User: My target is a Uma2 family endonuclease from a Myxococcales bacterium, possibly just one domain, and my binder is a nanobody. Where do they meet?

Target: MGEAAKKSKLTYAEYLALEEASEGRHEFIDGEAYAMAGGTSRHAVVGANVIAALAQALRGRRCFPVAGSQRIRVPATGGAFYADATVVCDRYVHADDDPDGLTNPTVIVEVLSPSTQDYDRGEKFEHYRLLPSLQHYLLVTATEQSIQHRQRTGDGWRITYHTDGALHLAALGIDLALDDVYANLDMVDGPAAE

Starting nanobody: QVQLVESGGGLVQAGGSLRLSCAASGRTSSIYIMGWFRQAPGKEREIVGAIGWRGGNTYYADSVRGRVTISRDYAQNTVYLQMNSLKPEDTAVYYCAALVYLSGSSKRVSFNESYWGQGTQVTVSS

Predicted starting complex, target first:
């Protein structure tokens, strides 16, 4: 007999149990876990390019980028997330209730897909902006060459849009060149990658 | 859509062992994770452990880690909870739950939508 599912919110401990027992990753919002969809080849290439560009630019610095397996814990909202790239400076600070949940990213990068872009632009940022350490949030479009840069100011966030050249990550003292981020896409789509 | 039937509860002396079973029927292909939960009188329900339906990865709560084992018989759609070195504080009603994929697949799979068994009483005497 198919009974209706019992609806109750997961505790954070139950969410971590799900993460350990499952084959995929999930994000945690207000007691609910949400499965993360796999990305396209373009998404994967752009993500790899972002990591490579950040790692090269940060060589010799006390900041380093990590890829999408790093869980970000947002204590102010109770949420947990995974980003395509996360830059931590100096040393990692983890949440008391999650020994692998990072609380102090300086930069977060999301590579957008059509299915996730509204979430990454809106709801996800509403959590991330409450991380005191966060200085830069990058929304990198995989389907075309476009980066939206959100930079923390004293009383808010400055948004700029970049379709060529480089953007400056002042908190890190580096530039991120769009040519580096969007490199090698002709290998996925052919010589005239769009 | 998914029905779950627990069995194997009962009275056991401290230090003893007990094996619980949970048989799943219906649309078992929609099951993502099977979990064991328990609720002692006057306490909130807590997870005991979980197993991935297809992959077999396991999770165990700290309070039972090292004393319990979850296993799955995929052919019989059954999950087991082997409990050893039982303590009086393990006394509770134990529930099996199936966390399922939402139909129509999107990135928003809720894991607070689940199917539950009726529960089976485990009592550990000192």

Model: The target's site includes a helix bearing Glu14, Leu18 and Ala21, nearby loops, and strands bearing His26 and Glu32 to Ala35. Numbering is sequential along each chain, with no antibody scheme. All structures and binding outcomes here are computed rather than measured.

User: How would affinity compare with the start after Y59L, N112Y and Y115K?

Model: Predicted affinity is lower, so the start remains the working design. Originally, CDR2's Tyr59 lies against target Ala17 and Glu20, while in CDR3, Asn112 meets target Glu32 and Tyr115 grazes target Glu3. The variant cannot be placed reliably, leaving the cause unclear.

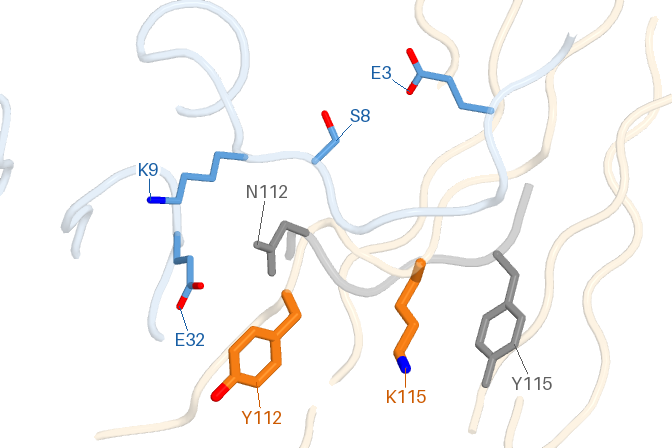
N112Y and Y115K near target Glu3 and Glu32, with old side chains gray, new ones orange and target residues blue. In every panel, a dashed line is a polar contact in that particular model; the text counts only contacts that most of the models share.

User: Would S114Y loosen the hold?

Model: No, it is predicted to tighten it, and joins the working design. CDR3's Ser114 only brushes target Ala4 to Lys6, whereas tyrosine rests against target Leu10 and Glu14, probably burying more surface.

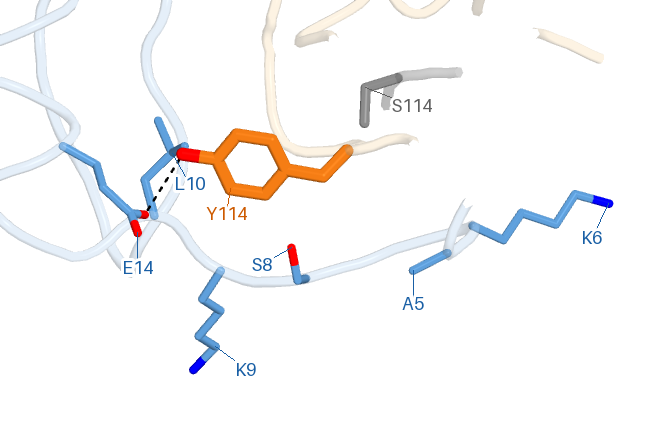
S114Y with target Lys6, Leu10 and Glu14.

User: Are G52R and Y59E likely to strengthen binding?

Model: No, predicted binding is far weaker, with no dependable pose, so both are dropped. CDR2's Gly52 skims target Ala21, where arginine may not fit. Glutamate at binder position 59 removes a ring and could repel target Glu20. Either might be responsible.

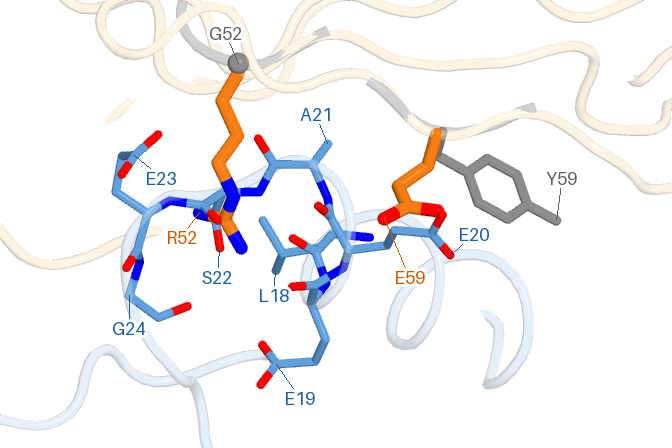
G52R and Y59E laid onto the earlier pose, near target Glu20 and Ala21.

User: Is R108V with V109F beneficial, detrimental or neutral?

Model: Strongly detrimental in the predictions, and not kept. CDR3's Arg108 forms a salt bridge with target Glu27 and lies against target Tyr34 and Tyr119; valine merely grazes target Ala35. Binder Phe109 keeps valine's backbone hydrogen bond to Ala35 and adds packing there, while binder Tyr114 loses target Glu14. Losing arginine's reach and charge is a plausible cause, though not isolated.

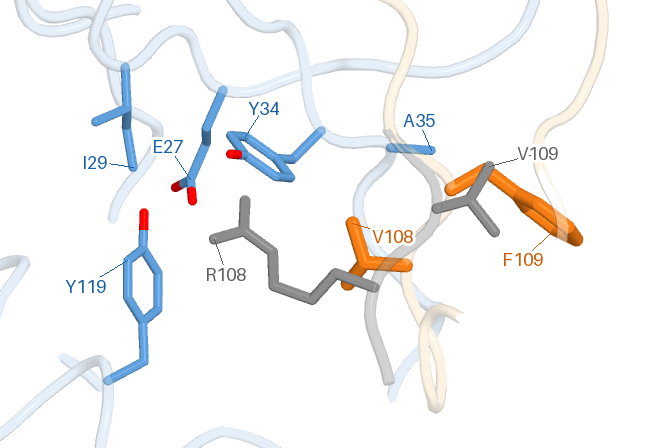
R108V and V109F with target Glu27, Tyr34, Ala35 and Tyr119.

User: Imagine the working design with only Y32K and I33V added. How does affinity compare?

Model: Computed affinity is lower, so the pair is set aside. CDR1's Tyr32 contacts target Leu18, Ser22 and His26, hydrogen bonding to the histidine, while lysine only brushes that area. Binder Ile33 covers target Leu18, Ala21 and Ser22; valine keeps just Leu18. Binder Asn57 also loses its hydrogen bond to the Ser22 backbone. The thinner contact probably explains the decline.

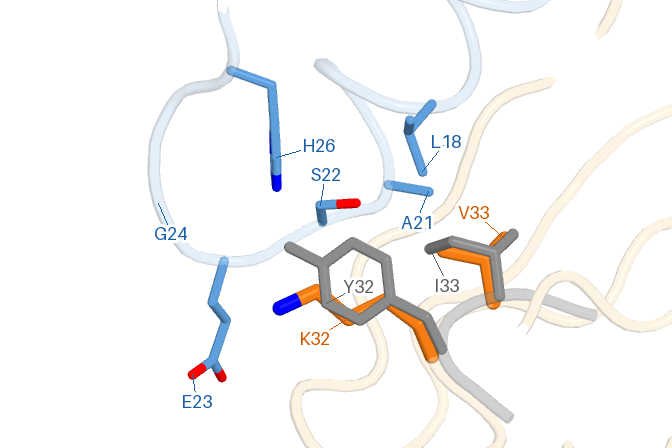
Y32K and I33V with target Leu18, Ala21, Ser22 and His26.

User: Would you expect S110R to loosen the hold?

Model: No, the modelled hold is about unchanged, and serine stays. Both residues at this CDR3 position lean on target Tyr34, and the added charge finds no partner.

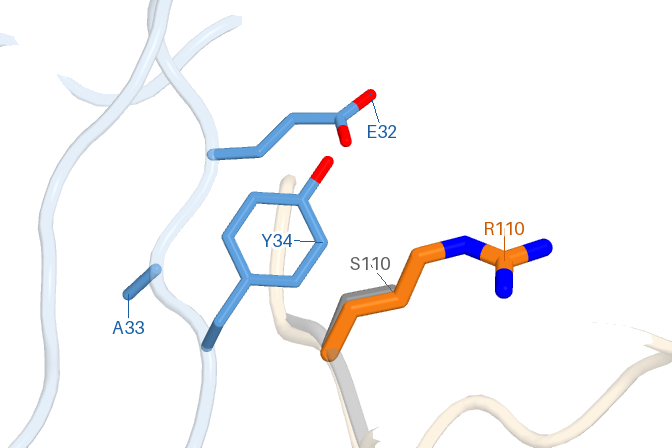
S110R beside target Tyr34.

User: Is N112D likely to strengthen binding?

Model: No, it is expected to weaken it, so asparagine stays. Binder Asn112 hydrogen bonds to target Glu32. Aspartate gains a salt bridge with target Lys7, but loses that hydrogen bond and puts negative charge beside Glu32, which apparently costs more.

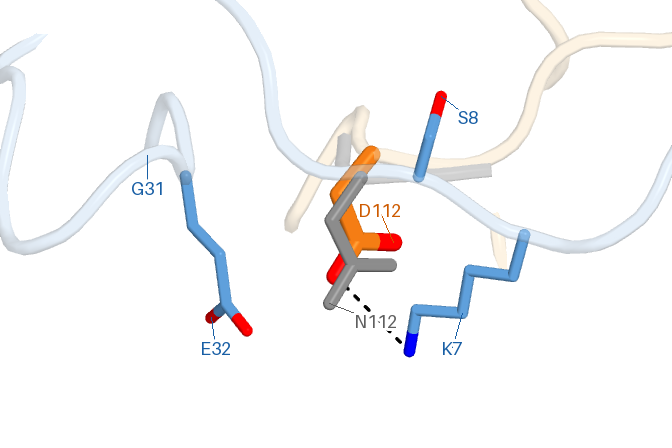
N112D with target Lys7 and Glu32.

User: Which label fits N57S with Y114E: beneficial, detrimental or neutral?

Model: Detrimental, by a wide predicted margin, and neither is retained. Serine may be too short to replace binder Asn57 against target Ala21 and Ser22. Glutamate removes binder Tyr114's ring from target Leu10 and could repel target Glu14. Without a trustworthy pose, these remain guesses.

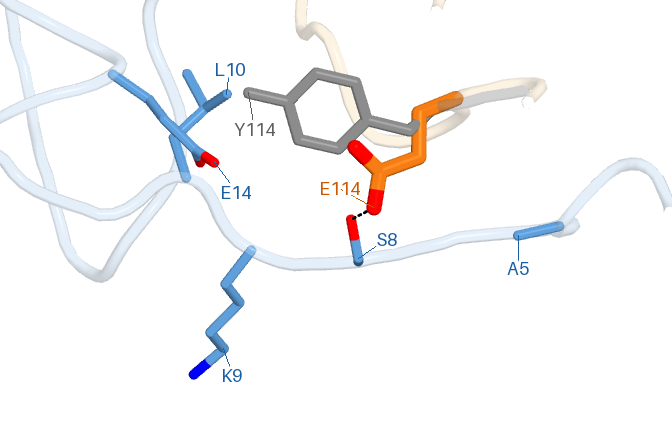
Y114E with target Leu10 and Glu14.

User: How would affinity compare with E113F alone?

Model: Predicted affinity is higher, and this becomes the working design. CDR3's Glu113 rests on target Lys6, whereas phenylalanine settles against target Leu10 and Glu14, suggesting again that this patch suits a ring. Framework Ile47 gains target Ala13 and Glu14, and binder Arg108 pairs with target Glu123. In exchange, binder Tyr114 leaves Leu10, binder Asn112 stops packing against target Glu32, and binder Asn57 loses its hydrogen bond.

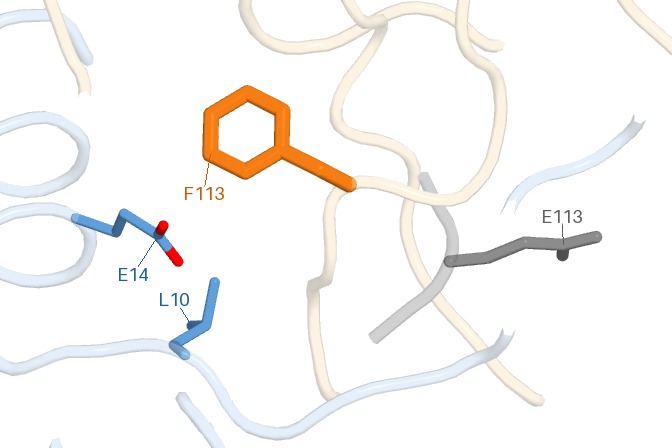
E113F with target Leu10 and Glu14, the old binder laid onto the new pose.

User: Does L102A loosen the hold?

Model: No, the predicted hold is similar, and leucine stays. CDR3's Leu102 touches target Lys7, while alanine has no consistent partner, so that contact seems dispensable.

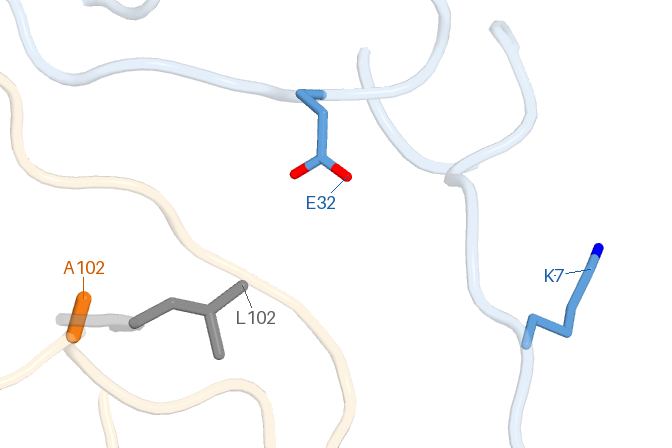
L102A with target Lys7 and Glu32.

User: Are I33V and F111V together likely to strengthen binding?

Model: Yes, the predictions say so, and both carry forward. Binder Val33 keeps target Ala21 and Ser22 but loses Leu18. In CDR3, Val111 retains phenylalanine's contact with target His26 and backbone hydrogen bond to target Ala33, while its packing moves from Ala35 to Ala33. Binder Tyr101 now reaches Ala35, and binder Tyr32 bonds to target Gly24's backbone. Valine favors strand geometry and may let neighbors settle closer, but neither substitution can be credited alone.

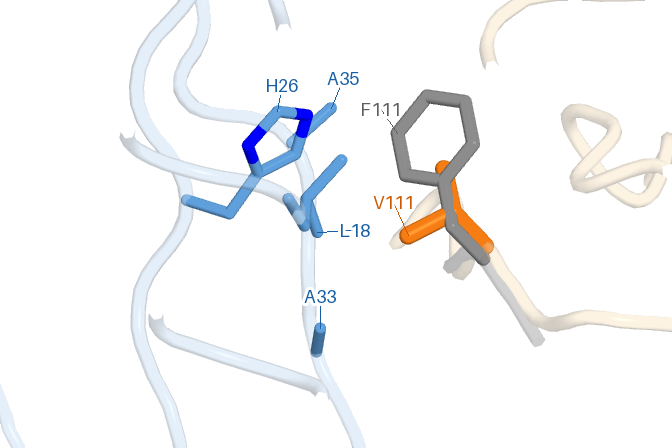
F111V with target His26, Ala33 and Ala35.

User: Choose a label for R54S: beneficial, detrimental or neutral.

Model: Neutral as computed, so arginine remains. Neither residue at this CDR2 position contacts the target consistently.

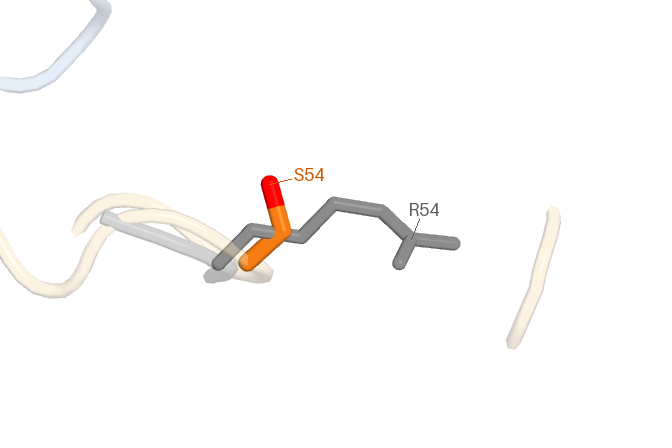
R54S, with no target residue near enough to draw.

User: Imagine adding Y32D, L99A and S110R. What happens to affinity?

Model: It is predicted to rise, and all three enter the working design. Binder Asp32 trades tyrosine's broad contact for packing and a hydrogen bond at target Ser22. CDR3's Ala99 only skims target Leu18, which leucine pressed against, and binder Arg110 meets target Tyr34 as serine did.

Meanwhile, binder Val33 regains Leu18, and binder Tyr101 hydrogen bonds to target Ser22 and His26, perhaps using room freed by the smaller side chains. S110R's earlier neutrality points toward the other two substitutions, though the background differs.

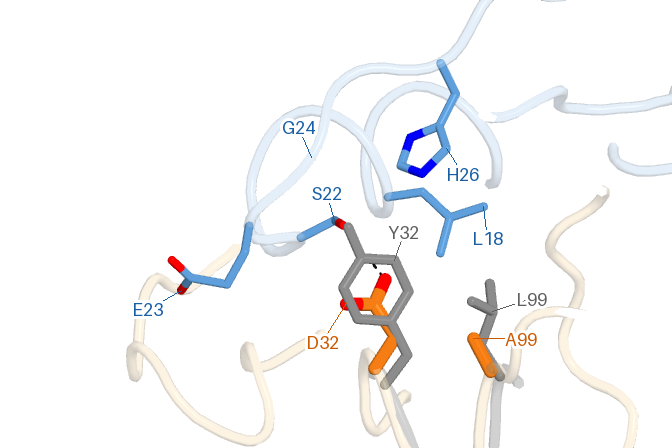
Y32D and L99A with target Leu18, Ser22 and His26.

User: Would V33A with Y101F loosen the hold?

Model: No, the computed hold is much the same, and neither is adopted. Alanine gives up most of valine's contact with target Leu18, Ala21 and Ser22. Phenylalanine keeps target Ala35 but loses tyrosine's hydrogen bonds. New contacts may compensate: binder Asp32 bonds to target His26, binder Gly52 pairs backbones with Ala21, and binder Val111 reaches Leu18.

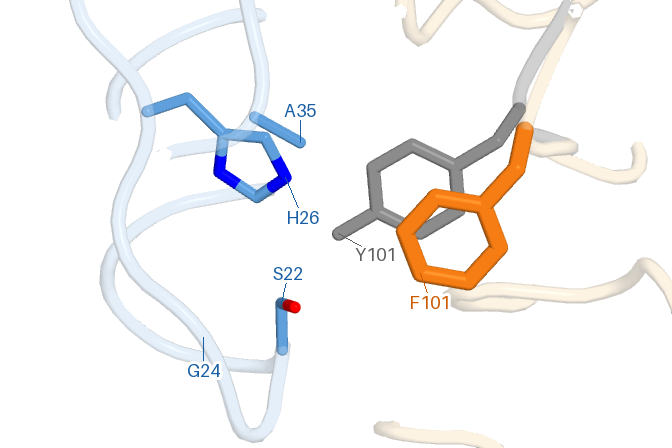
Y101F with target Ser22, His26 and Ala35.

User: Is G55Q with N57F likely to strengthen binding?

Model: No, it is predicted to be neutral, so the working design stands. In CDR2, Gly55's backbone bonds to target Glu23; glutamine instead lies against it and bonds to the backbones of target Ala21 and Ser22. Phenylalanine only grazes Ala21, where asparagine packed. Glu23 also gains a salt bridge with binder Arg54 but sits near binder Asp32, so gains and losses may cancel.

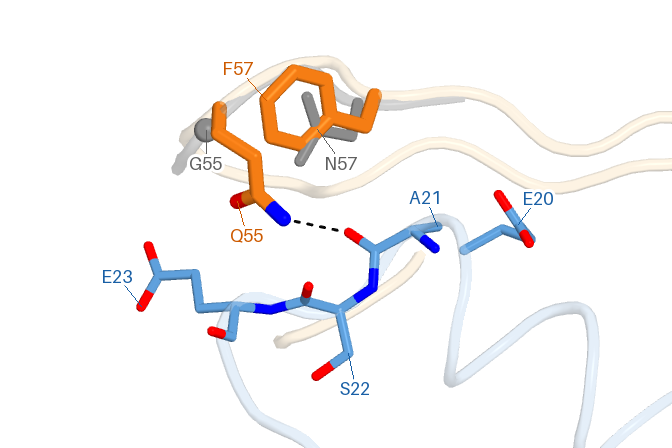
G55Q and N57F with target Ala21, Ser22 and Glu23.

User: Which design is best overall?

Model: The one carrying Y32D, I33V, L99A, S110R, F111V, E113F and S114Y. Its predicted binding is far better than the start's, with a confidently modelled interface.

Final nanobody: QVQLVESGGGLVQAGGSLRLSCAASGRTSSIDVMGWFRQAPGKEREIVGAIGWRGGNTYYADSVRGRVTISRDYAQNTVYLQMNSLKPEDTAVYYCAAAVYLSGSSKRVRVNFYYWGQGTQVTVSS

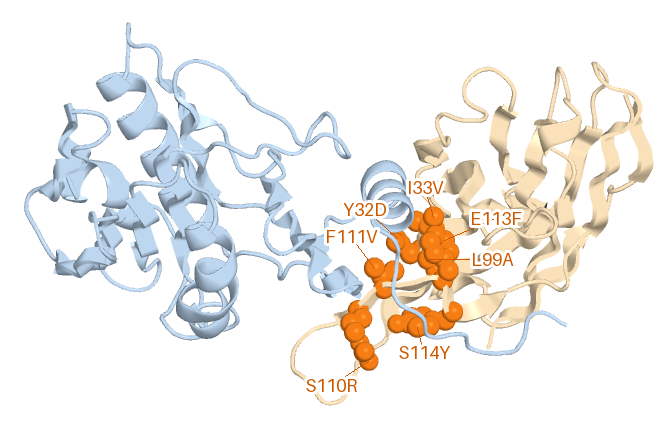
The final complex, with the target pale blue, the binder pale orange and substituted side chains as orange spheres.

User: What does this target want from a binder?

Model: The predictions favor aromatics at binder positions 113 and 114, each supported by a single substitution, with Phe113 ultimately covering target Leu10 and Leu18. They favor backbone pairing from binder Val109 and Val111 to target Ala35 and Ala33, flanked by a long, positive Arg108 and a neutral Asn112.

Around target Leu18, Ser22 and His26, they favor compact binder residues at 32, 33 and 99, in combination, beside a ring at 101 whose hydroxyl appears optional. Binder Phe37, Ile47 and Tyr59 supply hydrophobic surface along the target helix.

They disfavor aspartate at binder position 112. On the weaker evidence of combined substitutions, they also argue against glutamate at 59 or 114, leucine at 59, lysine at 32, arginine at 52 and shortening Arg108.